# Changing a nanobody against a Haloferacales polyketide cyclase

Target, a polyketide cyclase from Haloferacales (possibly one domain of it): MVRGNVTLETDPGRIKALPDVAEQILRVYWWLRKTVFTHEKSENPYLVVEMTKGEAQEFFGGRHFEPGWEMSYSFRGEILNLRRVEWAHVPEYPDLPWWQVHIRGYRHDDPPGLELTAHFEAEPAEHPKEHLDHLGIDVPRGNAVMQRILDEAGIAYTTSPDWPDEPPVVPDETSWASDAEEDTDTGADTDPGGAEGVDVEVE

Starting nanobody, numbered sequentially rather than by an antibody scheme: QLQLVESGGGLVQAGGSLRLSCTASGSSSVMGWFRQGPGKEREFVAVITSEGGVYYYVDSVKGRFTISRDNAKNTLYLQMNSLKSEDTAVYYCAADDLDDESHAIYWGKGTRVTVSS

Computed backbone of the complex, before any changes:
Amino acid sequence: MVRGNVTLETDPGRIKALPDVAEQILRVYWWLRKTVFTHEKSENPYLVVEMTKGEAQEFFGGRHFEPGWEMSYSFRGEILNLRRVEWAHVPEYPDLPWWQVHIRGYRHDDPPGLELTAHFEAEPAEHPKEHLDHLGIDVPRGNAVMQRILDEAGIAYTTSPDWPDEPPVVPDETSWASDAEEDTDTGADTDPGGAEGVDVEVE
Amino acid sequence: QLQLVESGGGLVQAGGSLRLSCTASGSSSVMGWFRQGPGKEREFVAVITSEGGVYYYVDSVKGRFTISRDNAKNTLYLQMNSLKSEDTAVYYCAADDLDDESHAIYWGKGTRVTVSS
Repeated sequence: MVRGNVTLETDPGRIKALPDVAEQILRVYWWLRKTVFTHEKSENPYLVVEMTKGEAQEFFGGRHFEPGWEMSYSFRGEILNLRRVEWAHVPEYPDLPWWQVHIRGYRHDDPPGLELTAHFEAEPAEHPKEHLDHLGIDVPRGNAVMQRILDEAGIAYTTSPDWPDEPPVVPDETSWASDAEEDTDTGADTDPGGAEGVDVEVE
Repeated sequence: QLQLVESGGGLVQAGGSLRLSCTASGSSSVMGWFRQGPGKEREFVAVITSEGGVYYYVDSVKGRFTISRDNAKNTLYLQMNSLKSEDTAVYYCAADDLDDESHAIYWGKGTRVTVSS
């Protein structure tokens, strides 16, 4: 292991060097978590939009999506991770009022843009056990919400061959769970394919 | 969106050497190498920070492979010496984008290394 040179002279920057090494360790930790402990991309239906990552973040941000937690990145090549908390009644789970639409994005090269897939799932801060157990996870519903958003904005996209012929009916954008005010819980989130922490060896 | 292009792969006899390069379209704080051998899952090879103060190698390549980078050229290197048939794989570069607050990881398309005996 290579460690930066340590000079015992009167340079005040020497004190800052110790925090700088710790910062490097943390950056490597998250890098390893997103590379070693990621899974191959799922085979879920997807759509392709001709947007950059930044454009997608801005567009969906205007529809109250926020960046997903860094912990939530779970698949090889995933470059975009967005979530929107929803208040919803799901008949099979009447005791679970808090859900989210989770959008994952990947680079698409031809045409340049993003490959997007979404799923609907129990909100991890309010329902952590149900989230970790993948209880009620619903890919068709999540994709239908994403598709509706794009359709209402007039944004062109192409769908994968396995995109359903009859997507589920989803509420229009004025009925999402905005009445829940804001999500005040920012606790740790483990995605279904989530990565575990990796110890970084410092030499 | 950060783009990564690997180069330097090829056919080499066991005991030989190759140097892989990976050029990024922008600045990256952490870059590393992975490889995927025939019929195997992708495996970690090595990682290094832009400062060079933290680096790590998988045990199977320690002492034979050296990771380094040239930040002025946004280029990552892997010097591979004493190559073995077990090192045959497609080698992939992976990097974060300094301009990306989510620290998303971008991947190259890979460069093939074949070690013959």

All structures and binding outcomes here are computed predictions, not measurements.

## Step 1

Q: What does p.Tyr106Trp, at the end of the binder's CDR3 loop, do?

A: The variant is predicted to bind more weakly. Tyrosine rests against Ile79 in a target strand, whereas tryptophan lies against target Arg107 instead. The larger ring apparently gives up a useful hydrophobic contact.

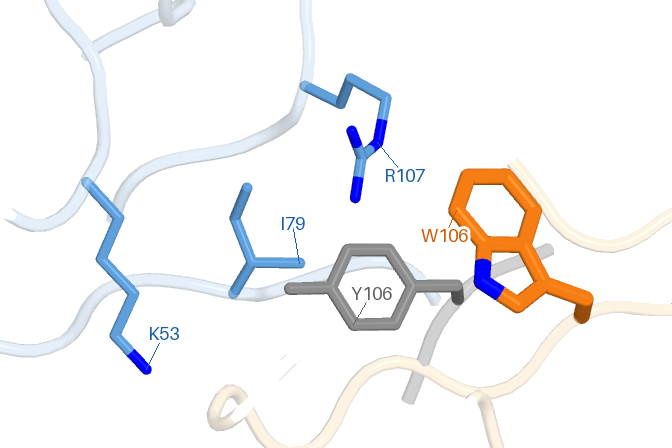
Close-up of p.Tyr106Trp, with the old side chain gray, the new one orange, and target Lys53, Ile79 and Arg107 blue. Each close-up shows one of several predicted models, with close polar atoms joined by dashes; a bond that most other predictions lack is treated as absent in the text.

## Step 2

Q: How does p.Ser102Glu, within CDR3, fare?

A: Predicted binding is about the same, so serine stays. Glutamate turns a hydrogen bond with target Lys53 into a salt bridge and reaches target Gln57 and Pro67. The cost of ordering a longer side chain may offset these gains.

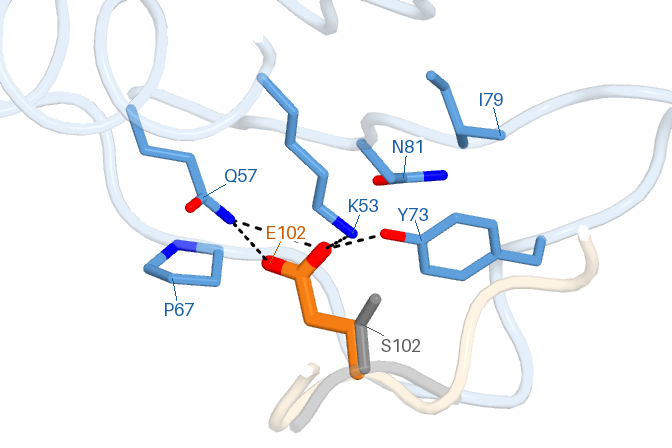
p.Ser102Glu with target Lys53, Gln57, Pro67 and Tyr73.

## Step 3

Q: What follows from p.Tyr55Val, in the CDR2 region?

A: Modelled binding is essentially unchanged, and tyrosine stays. Valine loses tyrosine's hydrogen bonds to the backbone of target Met1 and Val2, suggesting that this chain end contributes little.

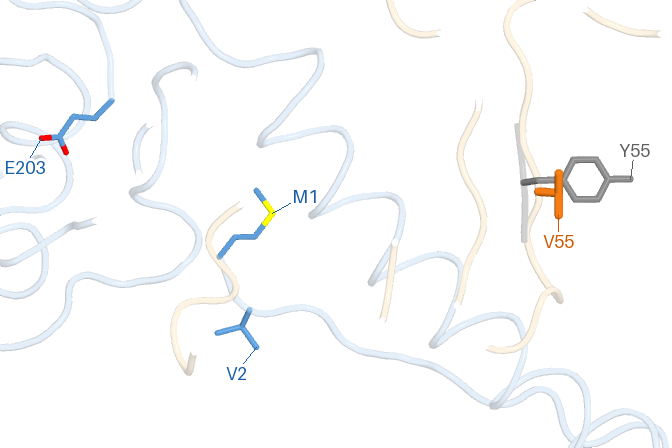
p.Tyr55Val with target Met1 and Val2.

## Step 4

Q: What happens with p.Ala94Phe, at the base of CDR3?

A: This design is predicted to bind far more weakly. Alanine sits against Trp31 on a target helix. With phenylalanine, no reliable binding arrangement emerges, plausibly because the ring has no room.

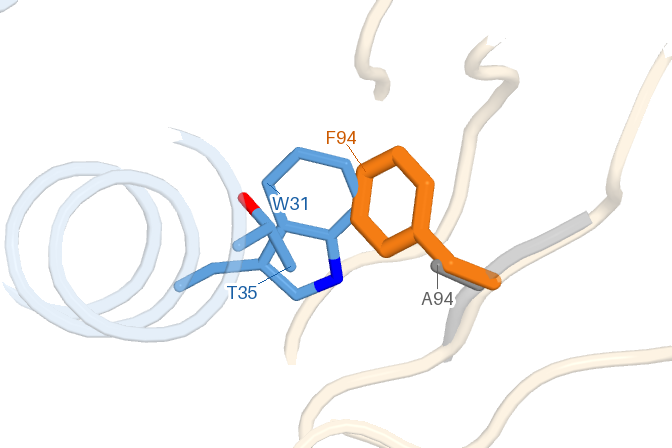
p.Ala94Phe laid onto the earlier design's pose, with target Trp31 and Thr35.

## Step 5

Q: How does p.Ala94Ile compare with the running best?

A: It is predicted to bind more weakly. Isoleucine still meets target Trp31, but the binder shifts. Despite new contacts elsewhere, binder Val30 loses its backbone hydrogen bond to Trp31, and binder Phe34 leaves target Thr35. Both replacements suggest that position 94 needs a small residue.

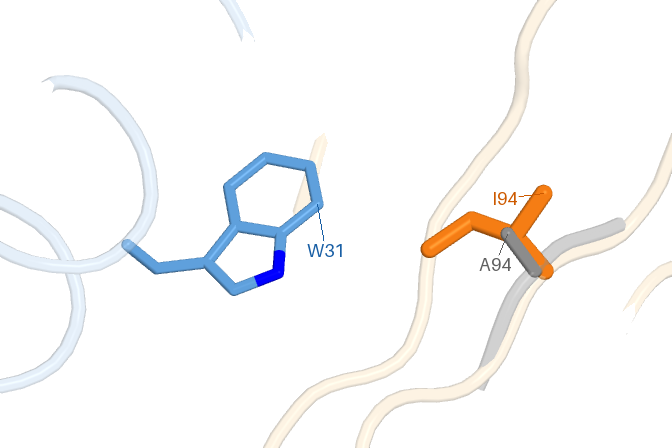
p.Ala94Ile with target Trp31, the old binder laid onto the new pose.

## Step 6

Q: What do p.Glu51Ala in CDR2 and p.His103Asp in CDR3 do together?

A: The pair is predicted to bind more weakly. Ala51 loses a salt bridge to target Arg27 but removes a negative charge near target Asp20. Asp103 exchanges histidine's contact with target Glu70 for a salt bridge to target Lys53. The binder shifts, losing backbone hydrogen bonds from its Val54 and Ser102. This step cannot separate the two changes.

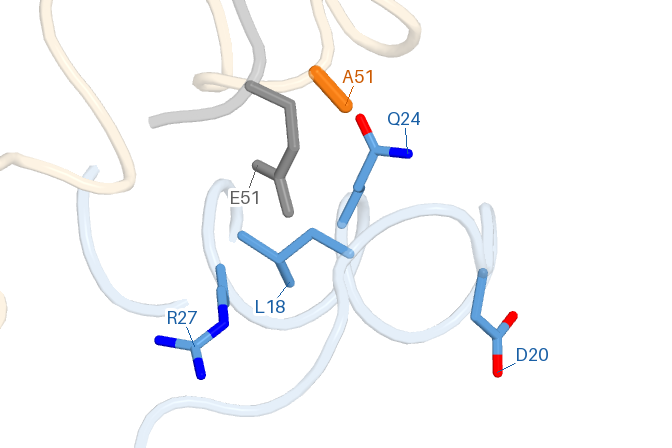
p.Glu51Ala with target Leu18, Asp20, Gln24 and Arg27.

## Step 7

Q: What comes of combining p.Val54His in CDR2 with p.Ile105Trp in CDR3?

A: The result is predicted to bind far more weakly. Beforehand, Val54 touches target Gln24 and Ile25, while Ile105 nestles among target Trp31, Lys34 and Thr35. The variant cannot be placed with confidence. Either larger ring might crowd this helical surface.

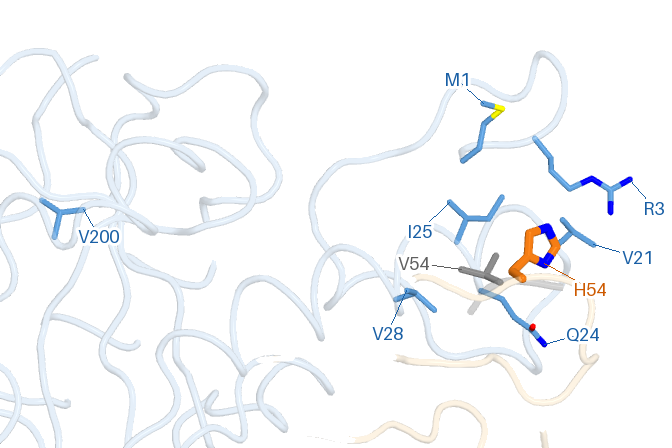
p.Val54His with target Val21, Gln24, Ile25 and Val28.

## Step 8

Q: How do p.Ser29Thr in CDR1 and p.Ser102Asp fare together?

A: This variant is predicted to bind more tightly and becomes the running best. Thr29 keeps serine's contacts with target Arg27. Asp102 gains a salt bridge to target Lys53 while retaining hydrogen bonds to target Lys34 and Tyr73. Glutamate makes that bridge without benefit in step 2, so aspartate's shorter reach may matter, but Thr29 could also be responsible.

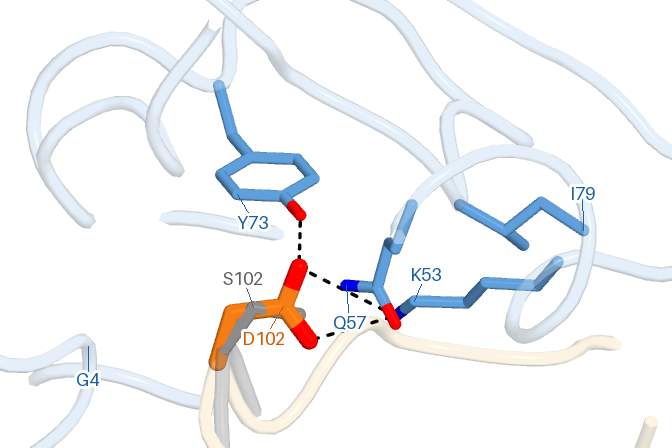
p.Ser102Asp with target Lys53, Gln57, Tyr73 and Ile79.

## Step 9

Q: What does p.Val30Ile do in CDR1?

A: With isoleucine, the nanobody is predicted to bind more weakly. It still touches target Arg27 and Trp31 and adds Val28, but loses the backbone hydrogen bond to Trp31. The extra bulk may disturb the loop's fit.

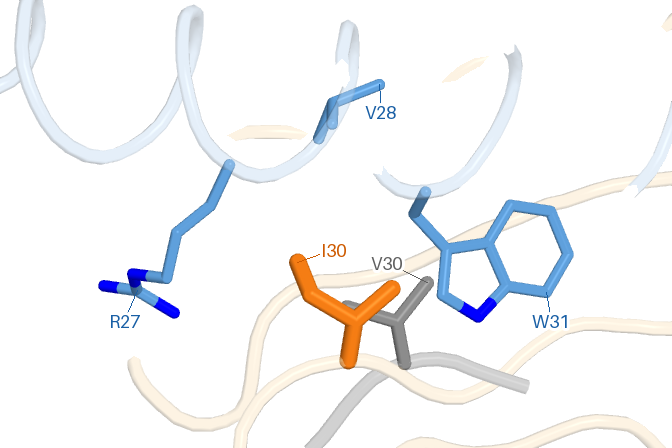
p.Val30Ile with target Arg27, Val28 and Trp31.

## Step 10

Q: What is the effect of p.Glu101Ser in CDR3?

A: Predicted binding holds level, and glutamate stays. Neither residue makes a lasting contact with the target, which probably explains the indifference.

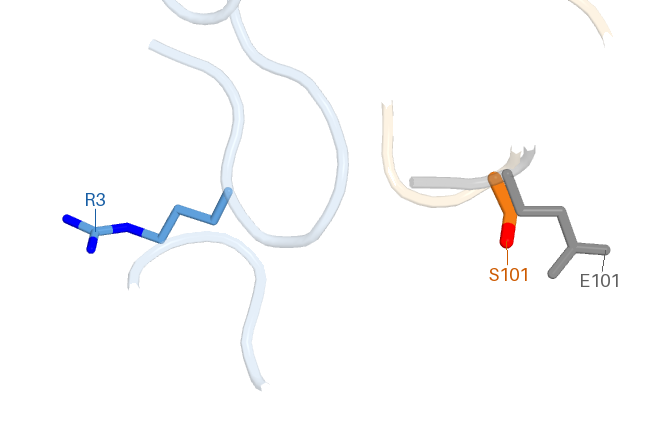
p.Glu101Ser with target Arg3.

## Step 11

Q: What happens when p.His103Glu accompanies p.Tyr106Leu?

A: The combination is predicted to bind more weakly. Glu103 keeps the backbone hydrogen bond to target Lys34, but Leu106 loses tyrosine's contact with target Ile79. The binder moves, and its Asp100 switches salt bridges from target Lys53 to Arg107. Either change could account for the decline.

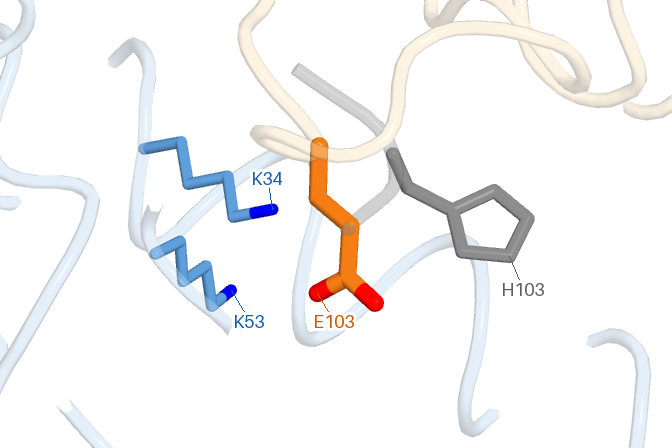
p.His103Glu with target Lys34 and Lys53, the old binder laid onto the new pose.

## Step 12

Q: How does p.Tyr106Asn fare?

A: The design is predicted to bind more weakly. The small, polar asparagine only grazes target Ile79, and neighbouring binder Trp107 loses contact with target Arg76. Tyrosine's broad ring seems better suited to covering Ile79.

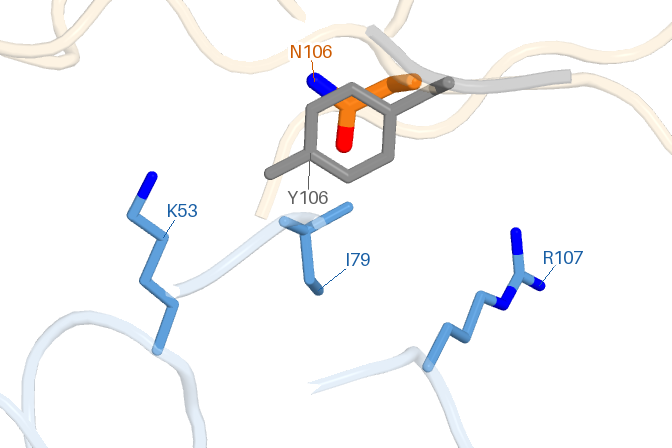
p.Tyr106Asn with target Lys53, Ile79 and Arg107.

## Step 13

Q: What does p.Tyr56His, beside CDR2, do?

A: It leaves predicted binding much as it is, so tyrosine stays. Tyrosine touches target Val28, while histidine finds no stable partner. That contact appears dispensable.

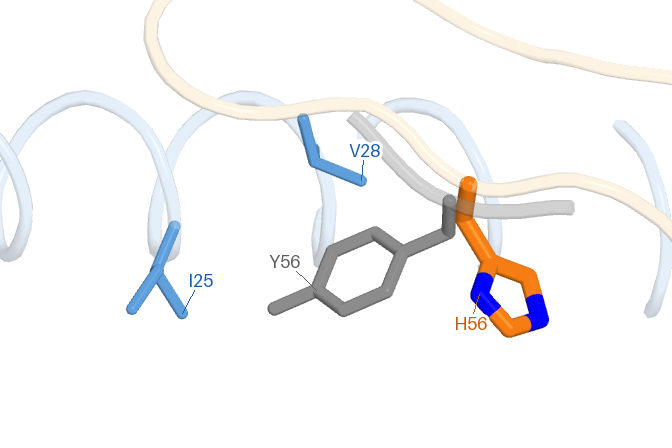
p.Tyr56His with target Ile25 and Val28.

## Step 14

Q: What does p.Glu51Ala do on its own?

A: The variant is predicted to bind more tightly and becomes the running best. Alanine only brushes target Arg14 and Gln24, giving up the salt bridge to target Arg27 but also the likely repulsion from target Asp20. The binder shifts: its Val30 reaches target Val28 and its His103 reaches Arg27, while its Thr29, Gly53 and Val54 lose backbone hydrogen bonds.

Charge relief and repacking may outweigh those losses. This points to p.His103Asp as the liability in step 6, although the background now differs at binder positions 29 and 102.

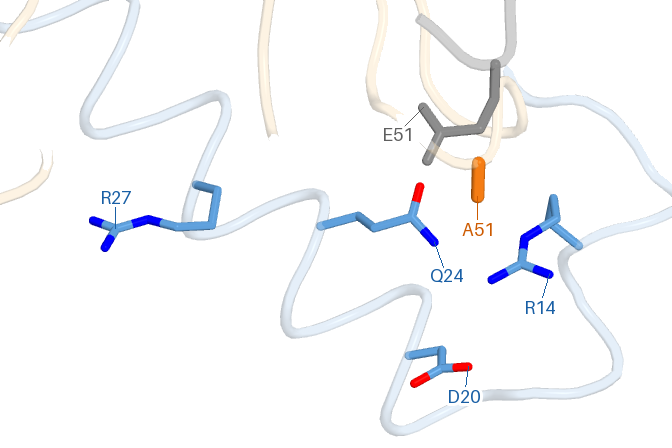
p.Glu51Ala with target Arg14, Asp20, Gln24 and Arg27.

## Step 15

Q: What follows from p.Gly52Leu, next door in CDR2?

A: This design is predicted to bind more tightly and takes over as the running best. Glycine scarcely reaches target Asp11, whereas leucine lies against Gln24 on a target helix. As the binder resettles, its Gln1 hydrogen-bonds to the backbone of target Lys53 and its Leu98 meets target Arg27, though its Thr49 loses a hydrogen bond to Gln24. The added packing plausibly drives the gain.

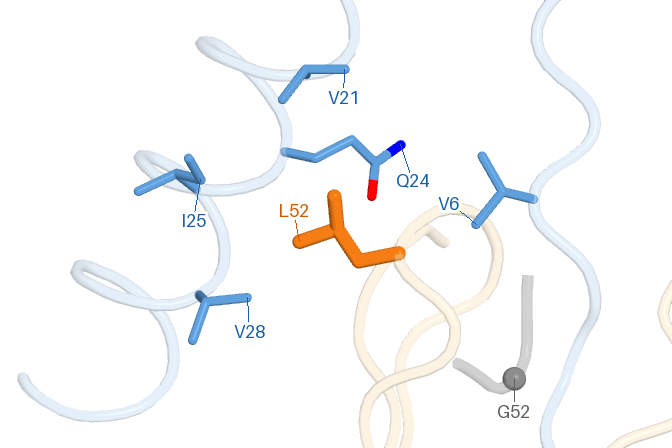
p.Gly52Leu with target Val21, Gln24, Ile25 and Val28, the old binder laid onto the new pose.

## Step 16

Q: How does p.Ala51Gln compare with the running best?

A: The two are predicted to bind about equally, and alanine stays. Both residues merely skim target Gln24, so a longer, uncharged side chain seems tolerated.

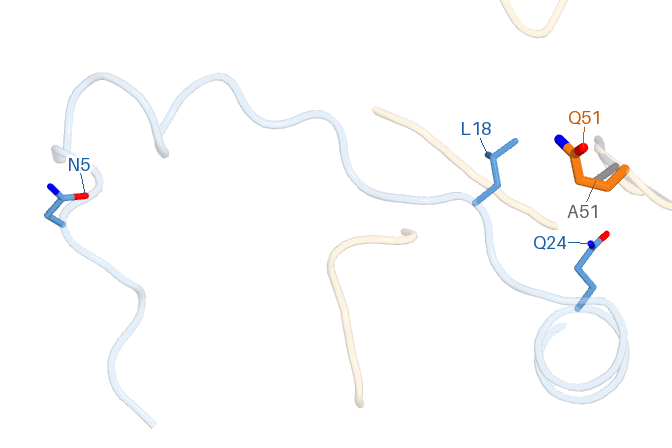
p.Ala51Gln with target Asn5, Leu18 and Gln24.

## Step 17

Q: What do p.Ala51Asp and p.Tyr106His do together?

A: The pair is predicted to bind more weakly. Asp51 makes fuller contact with target Gln24 and His106 still meets target Ile79, so the contacts do not explain the result. Restored negative charge at 51 or loss of tyrosine at 106 would each fit earlier steps.

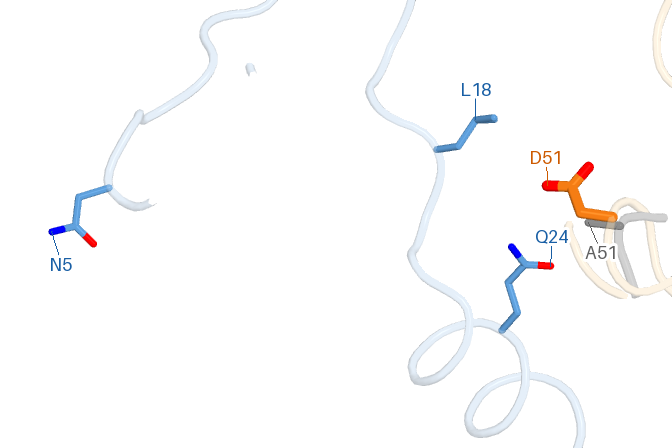
p.Ala51Asp with target Asn5, Leu18 and Gln24.

## The overall best design

The design from step 15 carries p.Ser29Thr, p.Glu51Ala, p.Gly52Leu and p.Ser102Asp. It is predicted to bind far more tightly than the start, with a confidently modelled interface.

Its sequence: QLQLVESGGGLVQAGGSLRLSCTASGSSTVMGWFRQGPGKEREFVAVITSALGVYYYVDSVKGRFTISRDNAKNTLYLQMNSLKSEDTAVYYCAADDLDDEDHAIYWGKGTRVTVSS

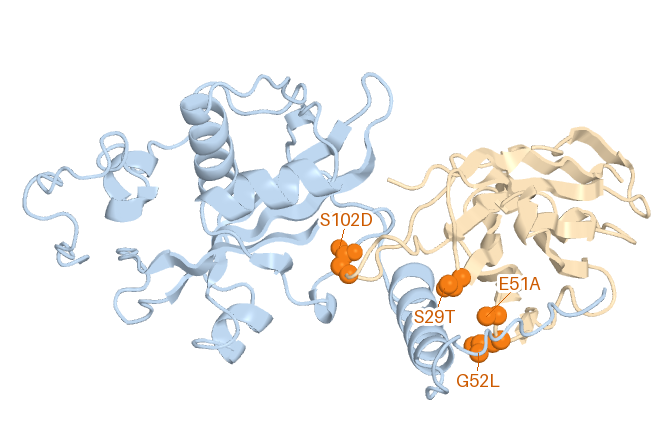
The whole final complex, with the target pale blue, the binder pale orange, and side chains that differ from the start as orange spheres.

## What this target wants from a binder

The predictions favor a close hydrophobic fit around target Trp31, supplied by binder Val30, Phe34, Phe44, Val47, Ala94 and Ile105. Keep alanine at 94 and valine at 30, since larger residues weaken predicted binding. Enlarging Ile105 also looks risky, though it is tested only in a pair.

Near target Asp20 and Gln24, the predictions favor an uncharged residue at binder position 51, either alanine or glutamine, and leucine's packing surface at 52. Avoid an acid at 51, even one that makes a salt bridge.

In CDR3, the favored design pairs Asp96 with target Arg27, and Asp100 and Asp102 with target Lys53, although Asp102's benefit is seen only alongside binder Thr29. Binder His103 contacts target Glu23, Trp30 and Glu70, among others, and both paired changes that make it acidic fare worse. Keep binder Tyr106 against target Ile79, where neither a larger ring nor a small amide matches it.

Binder positions 55, 56 and 101 tolerate the changes tried. Across the interface, the predictions favor matching size and local charge over simply adding contacts.